# Fitting a minibinder to sigma-24

The binder covers a mostly helical surface of the bacterial RNA polymerase subunit sigma-24, where hydrophobic side chains lie among arginines. Nothing here comes from an assay: a model predicts every structure and every effect on binding.

Target sequence: MTDDREWLERMWSLHAGKVYAYAARRIGRAAAEDVVADTFVVAWRNRRRRPARELPWLYGVARRVVADRRRGEDRRRRLLDRIAAEPGGHDSPSEAAYAALEALGRLAPGDSEALMLTAWEGLTPTEAAAALGVTSASFRMRLSRARRRLLAEMSSGDEVS

Starting minibinder, 63 residues: DDDDEEVEEELKAKFQKALAKVMSDGASDKDWRKFMRLMMALINRYIFGDDSGLDEFEDLLDD

In silico complex, binder last:
């Protein structure tokens, strides 16, 4: 087995499940397997320039793959609608959780991604900045803005609910 | 597990508390991270119905 193939197999073994979860939480389980496959095709293409931080790099690739797929779909389709189309879940989330998820889905992609990468994928601000291709200072500013915008969306979307 | 209903009710209660905290003045980065992680735990139970969300929020349930 070549050194490149061994590297890719190790990357897959360590990270494919996390890339799957990343994708499923953003565009649903049905599309997530294809996102994983496409992400690792990119990893193979870049095997000669191996990233120092593998998982943040893979999330950056997966983000672009997800974005490409969303351009082929209705851009206004809500995050929860994409997720809820998957079988195998419980009945429904609480009204408060559902409202927060809808508000998150209404944010600009960069704002929602900043919140999710740090909290859901558990990246440090430095790692999340790398995944987004921005500086750590820029990311922290984006995260602060995203939080304010989420609260505004939750208040506005609540409109009596 | 038969404890899923109890876990879900505790998650909902903690989520509502965390939401109130981030809506208040002076919410910290830690408060925000907890709020978002509780949201994710509810999503994971909704989508997957598996223990992967439990591992990610075990420390939150003790808070």
């Amino acid at each position: 087995m070549t050194d490149d193939r061994e590297w890719l197999e190790r990357m897959w073994s360590l990270h494919a499940g996390k890339v799957y979860a990343y994708a499923a939480r953003r565009i649903g389980r049905a599309a997530a397997e294809d996102v994983v496959a496409d992400t690792f095709v990119v990893a193979w293409r870049n095997r000669r320039r191996r990233p120092a931080r593998e998982l943040p790099w893979l999330y950056g690739v997966a983000r672009r793959v997800v974005a490409d797929r969303r351009r082929g779909e209705d851009r206004r389709r809500r995050l929860l609608d994409r997720i809820a189309a998957e079988p195998g879940g419980h009945d429904s989330p609480s009204e408060a959780a559902y409202a927060a998820l809808e508000a998150l889905g209404r944010l600009a992609p960069g704002d929602s991604e900043a919140l999710m990468l740090t909290a859901w994928e558990g990246l440090t601000p430095t790692e999340a900045a790398a995944a987004l291709g921005v500086t750590s200072a820029s990311f922290r500013m984006r995260l602060s803005r995203a939080r304010r915008r989420l609260l505004a969306e939750m208040s506005s979307g609540d409109e009596v609910s | 597990d038969d404890d899923d209903e109890e876990v879900e009710e505790e998650l909902k209660a903690k989520f509502q508390k965390a939401l109130a905290k981030v809506m208040s003045d002076g919410a910290s980065d830690k408060d925000w991270r907890k709020f978002m992680r509780l949201m994710m735990a509810l999503i994971n139970r909704y989508i997957f119905g598996d223990d992967s969300g439990l591992d990610e929020f075990e420390d939150l349930l003790d808070d």

Each candidate alters the working design, the best so far, and is compared with it. Residues are the binder's unless called the target's.

## Candidate 1

Problem: Is the K12V, R45M, I47L variant predicted to improve on the starting design?

Solution: No, it is on par and is set aside. In helix 2, Leu47 rests on target Ile83 as isoleucine did, while position 45 gives up only a marginal contact. In helix 1, Val12 reaches target Ser94 less well than lysine.

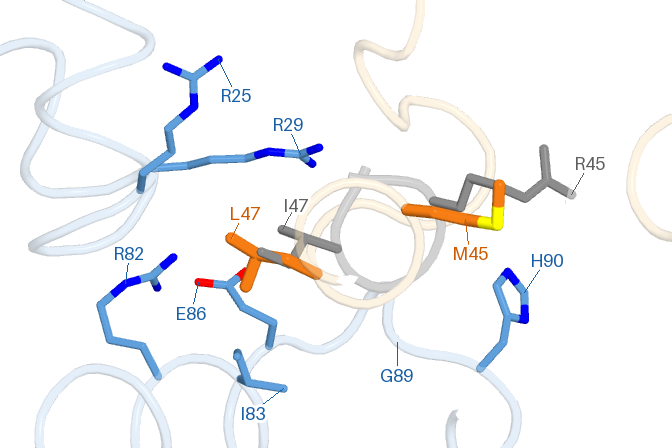
I47L and R45M near target Arg82, Ile83 and His90, with old side chains gray, new ones orange and target residues blue. Only one of the repeated predictions is pictured each time, with dashes for its possible hydrogen bonds; the text follows the consensus of the predictions, so the two can differ.

## Candidate 2

Problem: Do F15Y, M36Y and M40Q make a better or a worse predicted binder?

Solution: A far worse one, with no reliable placement on the target. Phe15 lay against target Ala96 and Ala97, Met40 against target Arg25 and Trp120, and Met36 among target Leu104, Leu115, Ala119 and Trp120. Rigid tyrosine may fit that last pocket badly, but no substitution is isolated.

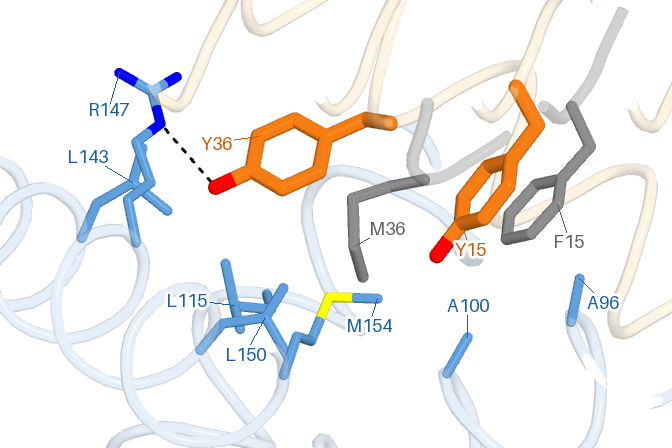
M36Y and F15Y near target Ala96, Leu115 and Leu150.

## Candidate 3

Problem: What is the computed verdict on D3E, K12L and F48Y?

Solution: Beneficial, and all three enter the working design. The binder shifts, and Leu12 meets target Ser92 and Pro93, a ring that suits a hydrophobic partner. Tyr48 grazes target Arg25, whereas phenylalanine lay on target Ala24. Glu3 makes no lasting contact. The credit cannot be divided.

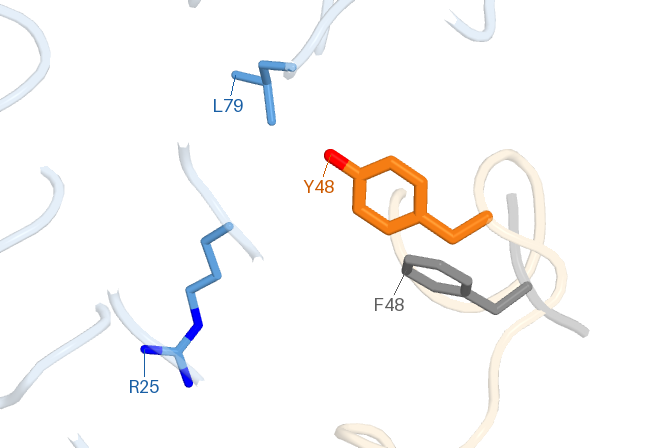
F48Y near target Arg25 and Leu79, with the old binder laid onto the new pose.

## Candidate 4

Problem: What does F15K do to predicted binding?

Solution: Decline. Phe15, in helix 1, sits against target Met154, while lysine only skims it and target Ala96. A flexible, charged chain probably covers this nonpolar patch poorly, and Phe15 stays.

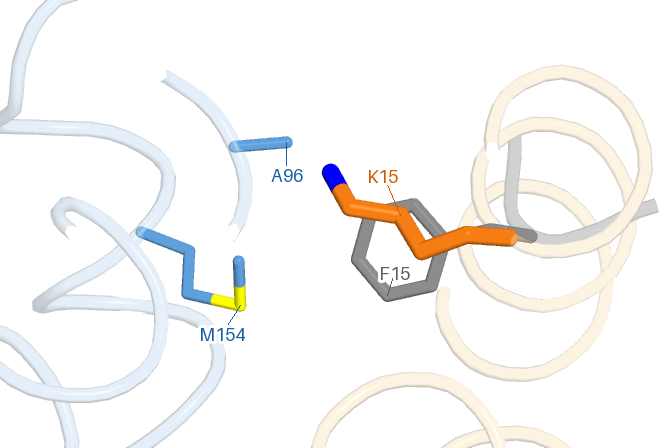
F15K near target Ala96 and Met154.

## Candidate 5

Problem: Is M36I with M39E and Y48L a modelled improvement?

Solution: No, it is a large step backward, without a dependable pose. Both methionines occupied hydrophobic ground, Met39 against target Ala100, Leu150 and Met154. Burying glutamate there is probably costly, though branched Ile36 or Leu48 may contribute.

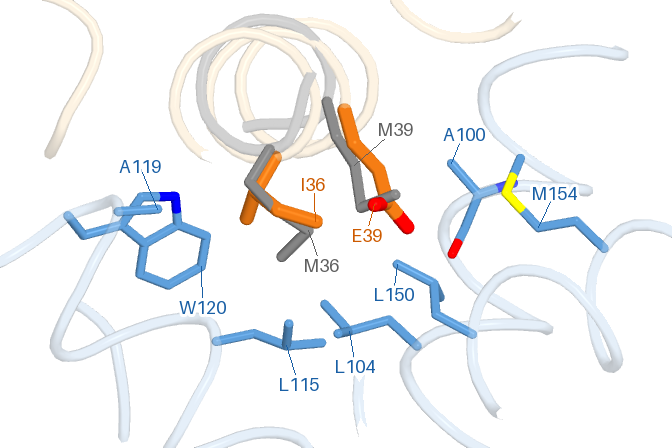
M36I and M39E near target Ala100, Leu115 and Trp120.

## Candidate 6

Problem: Should we expect a better or a worse binder from E8D, W32F and L42Y?

Solution: A far worse one. The pose moves, yet Phe32 keeps tryptophan's partners, target Arg147 and Leu151, and adds target Leu115 and Leu150. Tyr42 keeps target Pro93 and Ala97, and Asp8 loses only a faint contact. These contacts do not explain the drop.

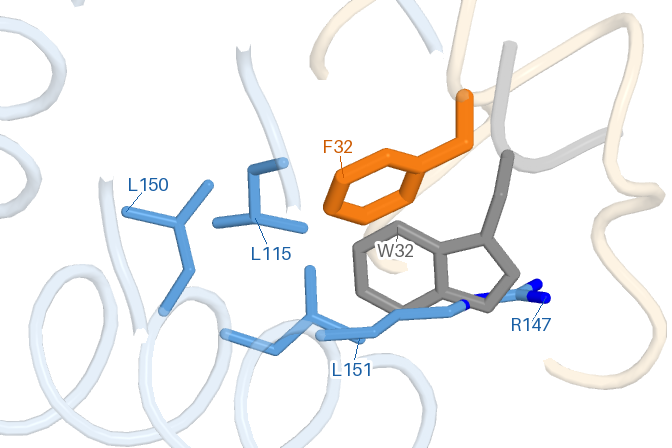
W32F near target Leu115, Arg147, Leu150 and Leu151.

## Candidate 7

Problem: What is the model's verdict on W32Y, M36I and M39W?

Solution: Strongly detrimental, with no trustworthy pose. Three hydrophobic anchors on helix 2 change shape together. Tryptophan may crowd the space Met39 fills beside target Ala100, but any of the three could be responsible.

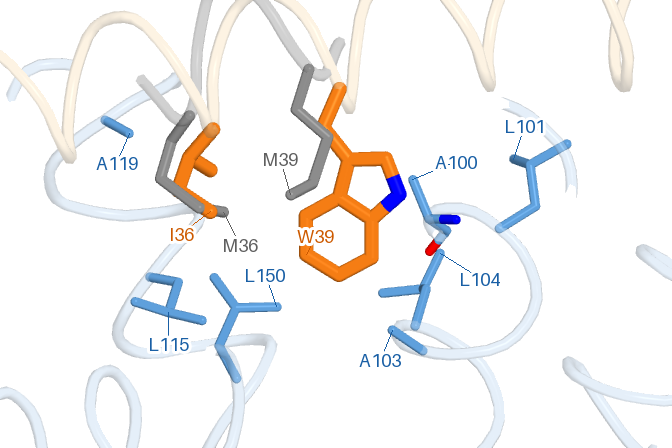
M39W and M36I near target Ala100, Leu101 and Leu115.

## Candidate 8

Problem: What verdict describes the predicted effect of M40N?

Solution: Improvement, so Asn40 joins the working design. Like methionine, it lies against target Trp120. The binder resettles, bringing Phe15 onto target Ala96 and Ala97 and away from target Met154. The gain may come from this seating, since the local contact does not explain it.

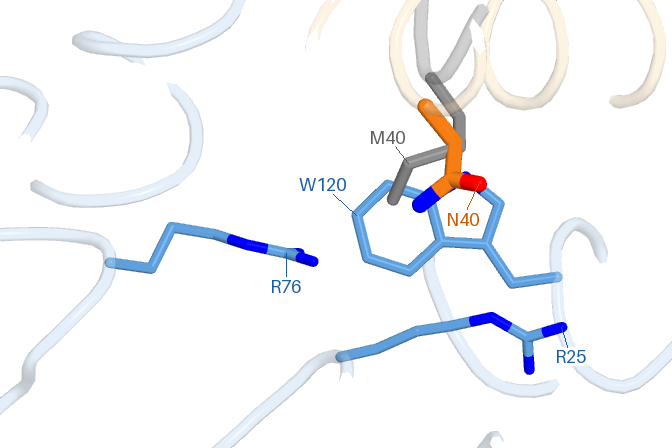
M40N near target Arg25, Arg76 and Trp120.

## Candidate 9

Problem: Is R33N expected to improve on the working design?

Solution: No, it is on par, and Arg33 stays. Either side chain leans on target Ala119 from helix 2, suggesting that arginine's charge matters little here.

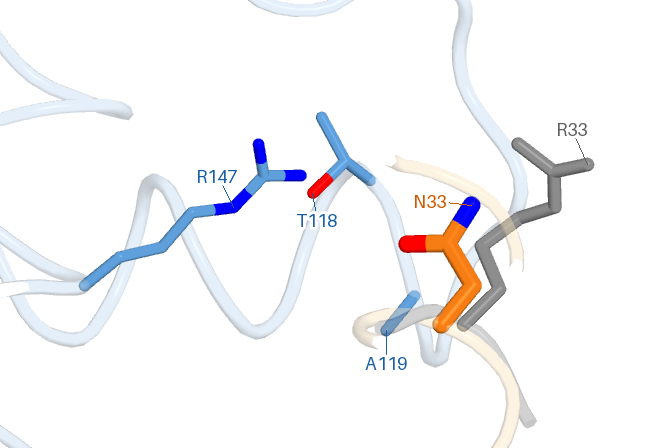
R33N near target Thr118, Ala119 and Arg147.

## Candidate 10

Problem: Does E56R give a better or a worse binder in the model?

Solution: A worse one. Glu56, in helix 3, forms a salt bridge with target Arg25, which arginine cannot replace. Asp50 and Ser52 also lose their bonds to target Arg29. This positive patch appears to favor an acidic partner.

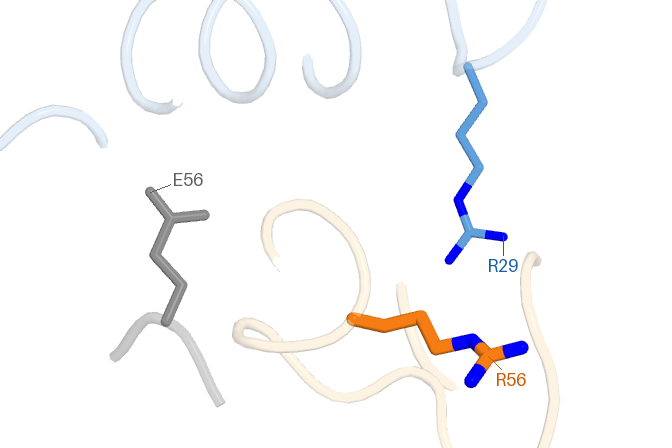
E56R near target Arg29, with the old binder laid onto the new pose.

## Candidate 11

Problem: What verdict is predicted for Y46G?

Solution: Beneficial, and Gly46 is carried forward. Tyrosine, late in helix 2, pressed against target Ile83, Ser92 and Pro93, while glycine merely brushes target Tyr98. Lost contacts do not account for a gain; perhaps the ring crowded the target's loop.

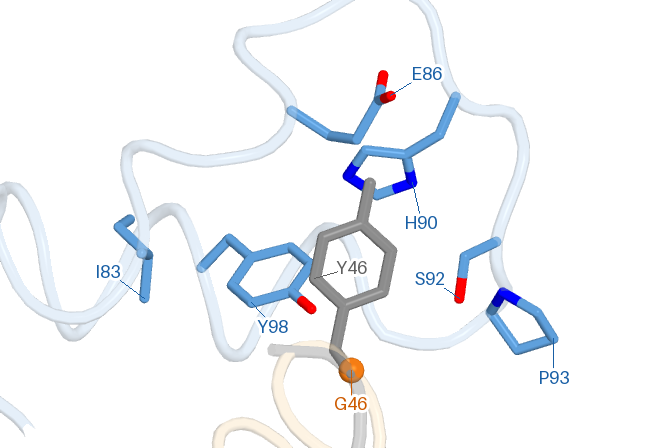
Y46G near target Ile83, Ser92, Pro93 and Tyr98.

## Candidate 12

Problem: How does W32D affect computed binding?

Solution: Decline, and a steep one, leaving no credible pose. Trp32 spans target Leu115, Arg147, Leu150 and Leu151. Aspartate might seem a match for the arginine, but it is small and charged, and probably leaves the leucines uncovered.

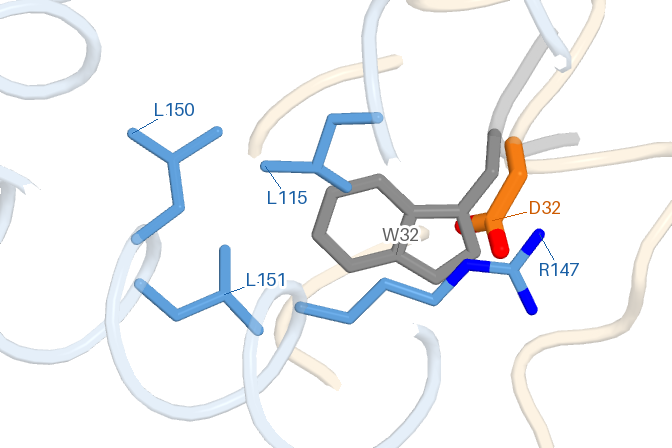
W32D near target Leu115, Arg147, Leu150 and Leu151, with the variant laid onto the earlier design's pose.

## Candidate 13

Problem: Do E8D, R33N and S52A together improve predicted binding?

Solution: No, they are on par and are not kept. Asp8 drops glancing contacts with the target's loop, and Asn33 still meets target Ala119. Ala52 lacks the hydroxyl that bonded to target Arg29, so that bond looks dispensable.

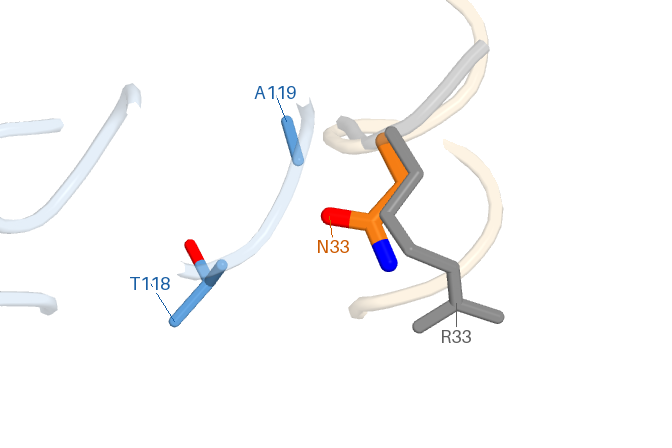
R33N near target Thr118 and Ala119.

## Candidate 14

Problem: Is the binder expected to be better or worse with M23Q?

Solution: Neither; it stays comparable, and Met23 remains. This helix 1 methionine only grazes target Leu151 and Ser155, and glutamine still grazes the leucine. Such an edge position seems to tolerate polarity.

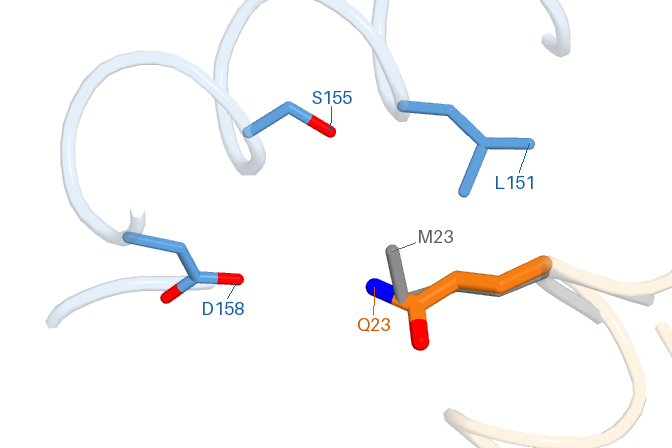
M23Q near target Leu151, Ser155 and Asp158.

## Candidate 15

Problem: What is the modelled verdict on F15Y, N44Q and G53P?

Solution: Detrimental. Tyr15 sits loosely where phenylalanine fitted against target Ala96 and Ala97. The longer Gln44 loses asparagine's hydrogen bond to target Arg82, and Pro53 stiffens helix 3 near target Arg29. Each could contribute.

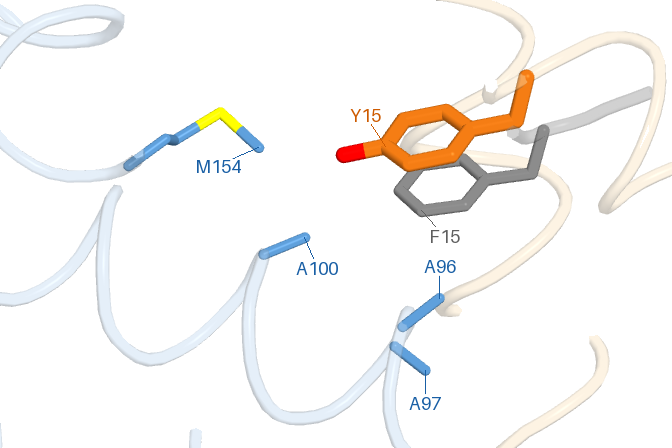
F15Y near target Ala96, Ala97, Ala100 and Met154.

## Candidate 16

Problem: What change in predicted binding follows M23K, R33N and N40L?

Solution: None, so the working design stands. Lys23 stays at the fringe by target Leu151, and Asn33 keeps target Ala119. Leu40 trades the hydrogen bond Asn40 now makes with target Arg82 for contact with target Arg25.

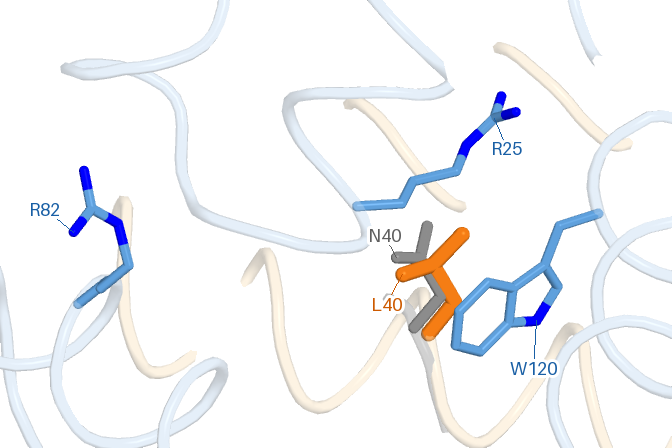
N40L near target Arg25, Arg82 and Trp120.

## Candidate 17

Problem: Is N40L alone a computed improvement?

Solution: No, it is on par, and Asn40 stays. Leucine makes the same trade and still rests on target Trp120. Since leucine matches asparagine, which beat methionine earlier, compact size may matter more than polarity.

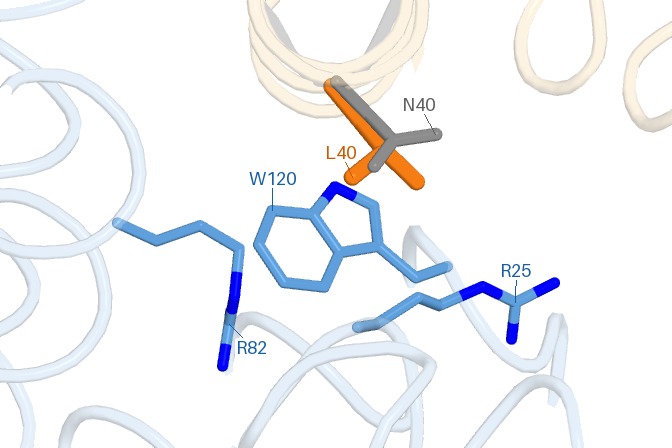
N40L beside target Arg25, Arg82 and Trp120.

## Candidate 18

Problem: Does E9R make the predicted binder better or worse?

Solution: Neither, and Glu9 is retained. Both side chains lack lasting contact from this helix 1 position, which likely explains why reversing the charge matters so little.

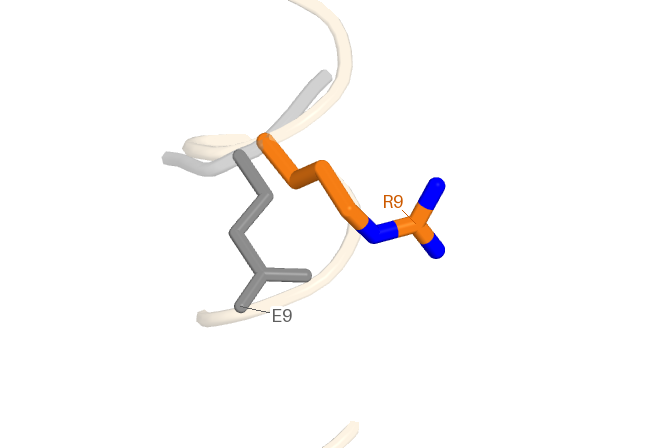
E9R, with no target residue close enough to be drawn.

## Candidate 19

Problem: What verdict does the model give E8I, F15S and G46V?

Solution: Strongly detrimental. The binder shifts, and none of the new side chains holds the target. Small, polar Ser15 leaves target Ala96 and Ala97, consistent with a need for hydrophobic bulk, though Ile8 and Val46 may share the blame.

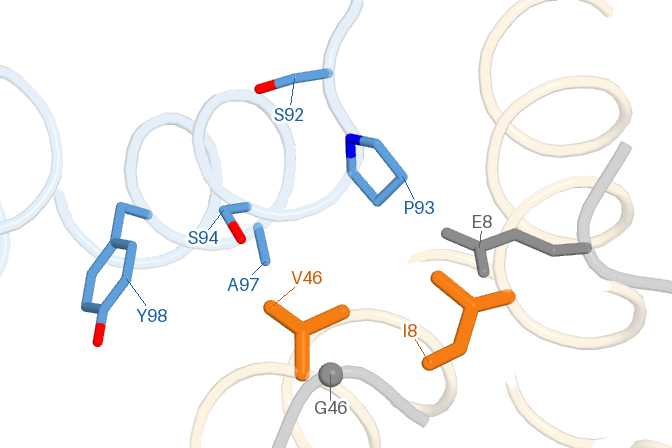
G46V and E8I near target Ser92, Pro93, Ser94 and Tyr98.

## What this target wants

The best design carries D3E, K12L, M40N, Y46G and F48Y. It is predicted to bind far better than the start, with a confidently modelled interface.

Final sequence: DDEDEEVEEELLAKFQKALAKVMSDGASDKDWRKFMRLMNALINRGIYGDDSGLDEFEDLLDD

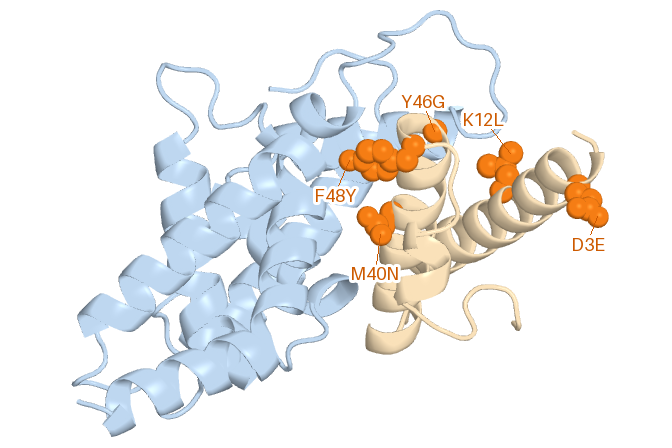
The whole final complex, target pale blue and binder pale orange, with side chains that differ from the start as orange spheres.

The predictions favor a hydrophobic face on helix 2: large, aromatic Trp32 over target Leu115, Leu150 and Leu151, flexible Met36 beside target Leu104 and Trp120, and Met39 on target Ala100 and Leu101. The methionines were only changed alongside other residues, so their case is less direct. From helix 1, Phe15 supplies a nonpolar ring for target Ala96 and Ala97.

Around this core, the model favors asparagine or leucine at 40, glycine over tyrosine at 46, and acidic Glu56 facing target Arg25. Asp29, Asn44 and Asp50 pair with other target arginines, while positions 9, 23 and 33 appear tolerant. The predictions argue against charge at 15 or 32, a positive residue at 56, and reshaping several core side chains at once.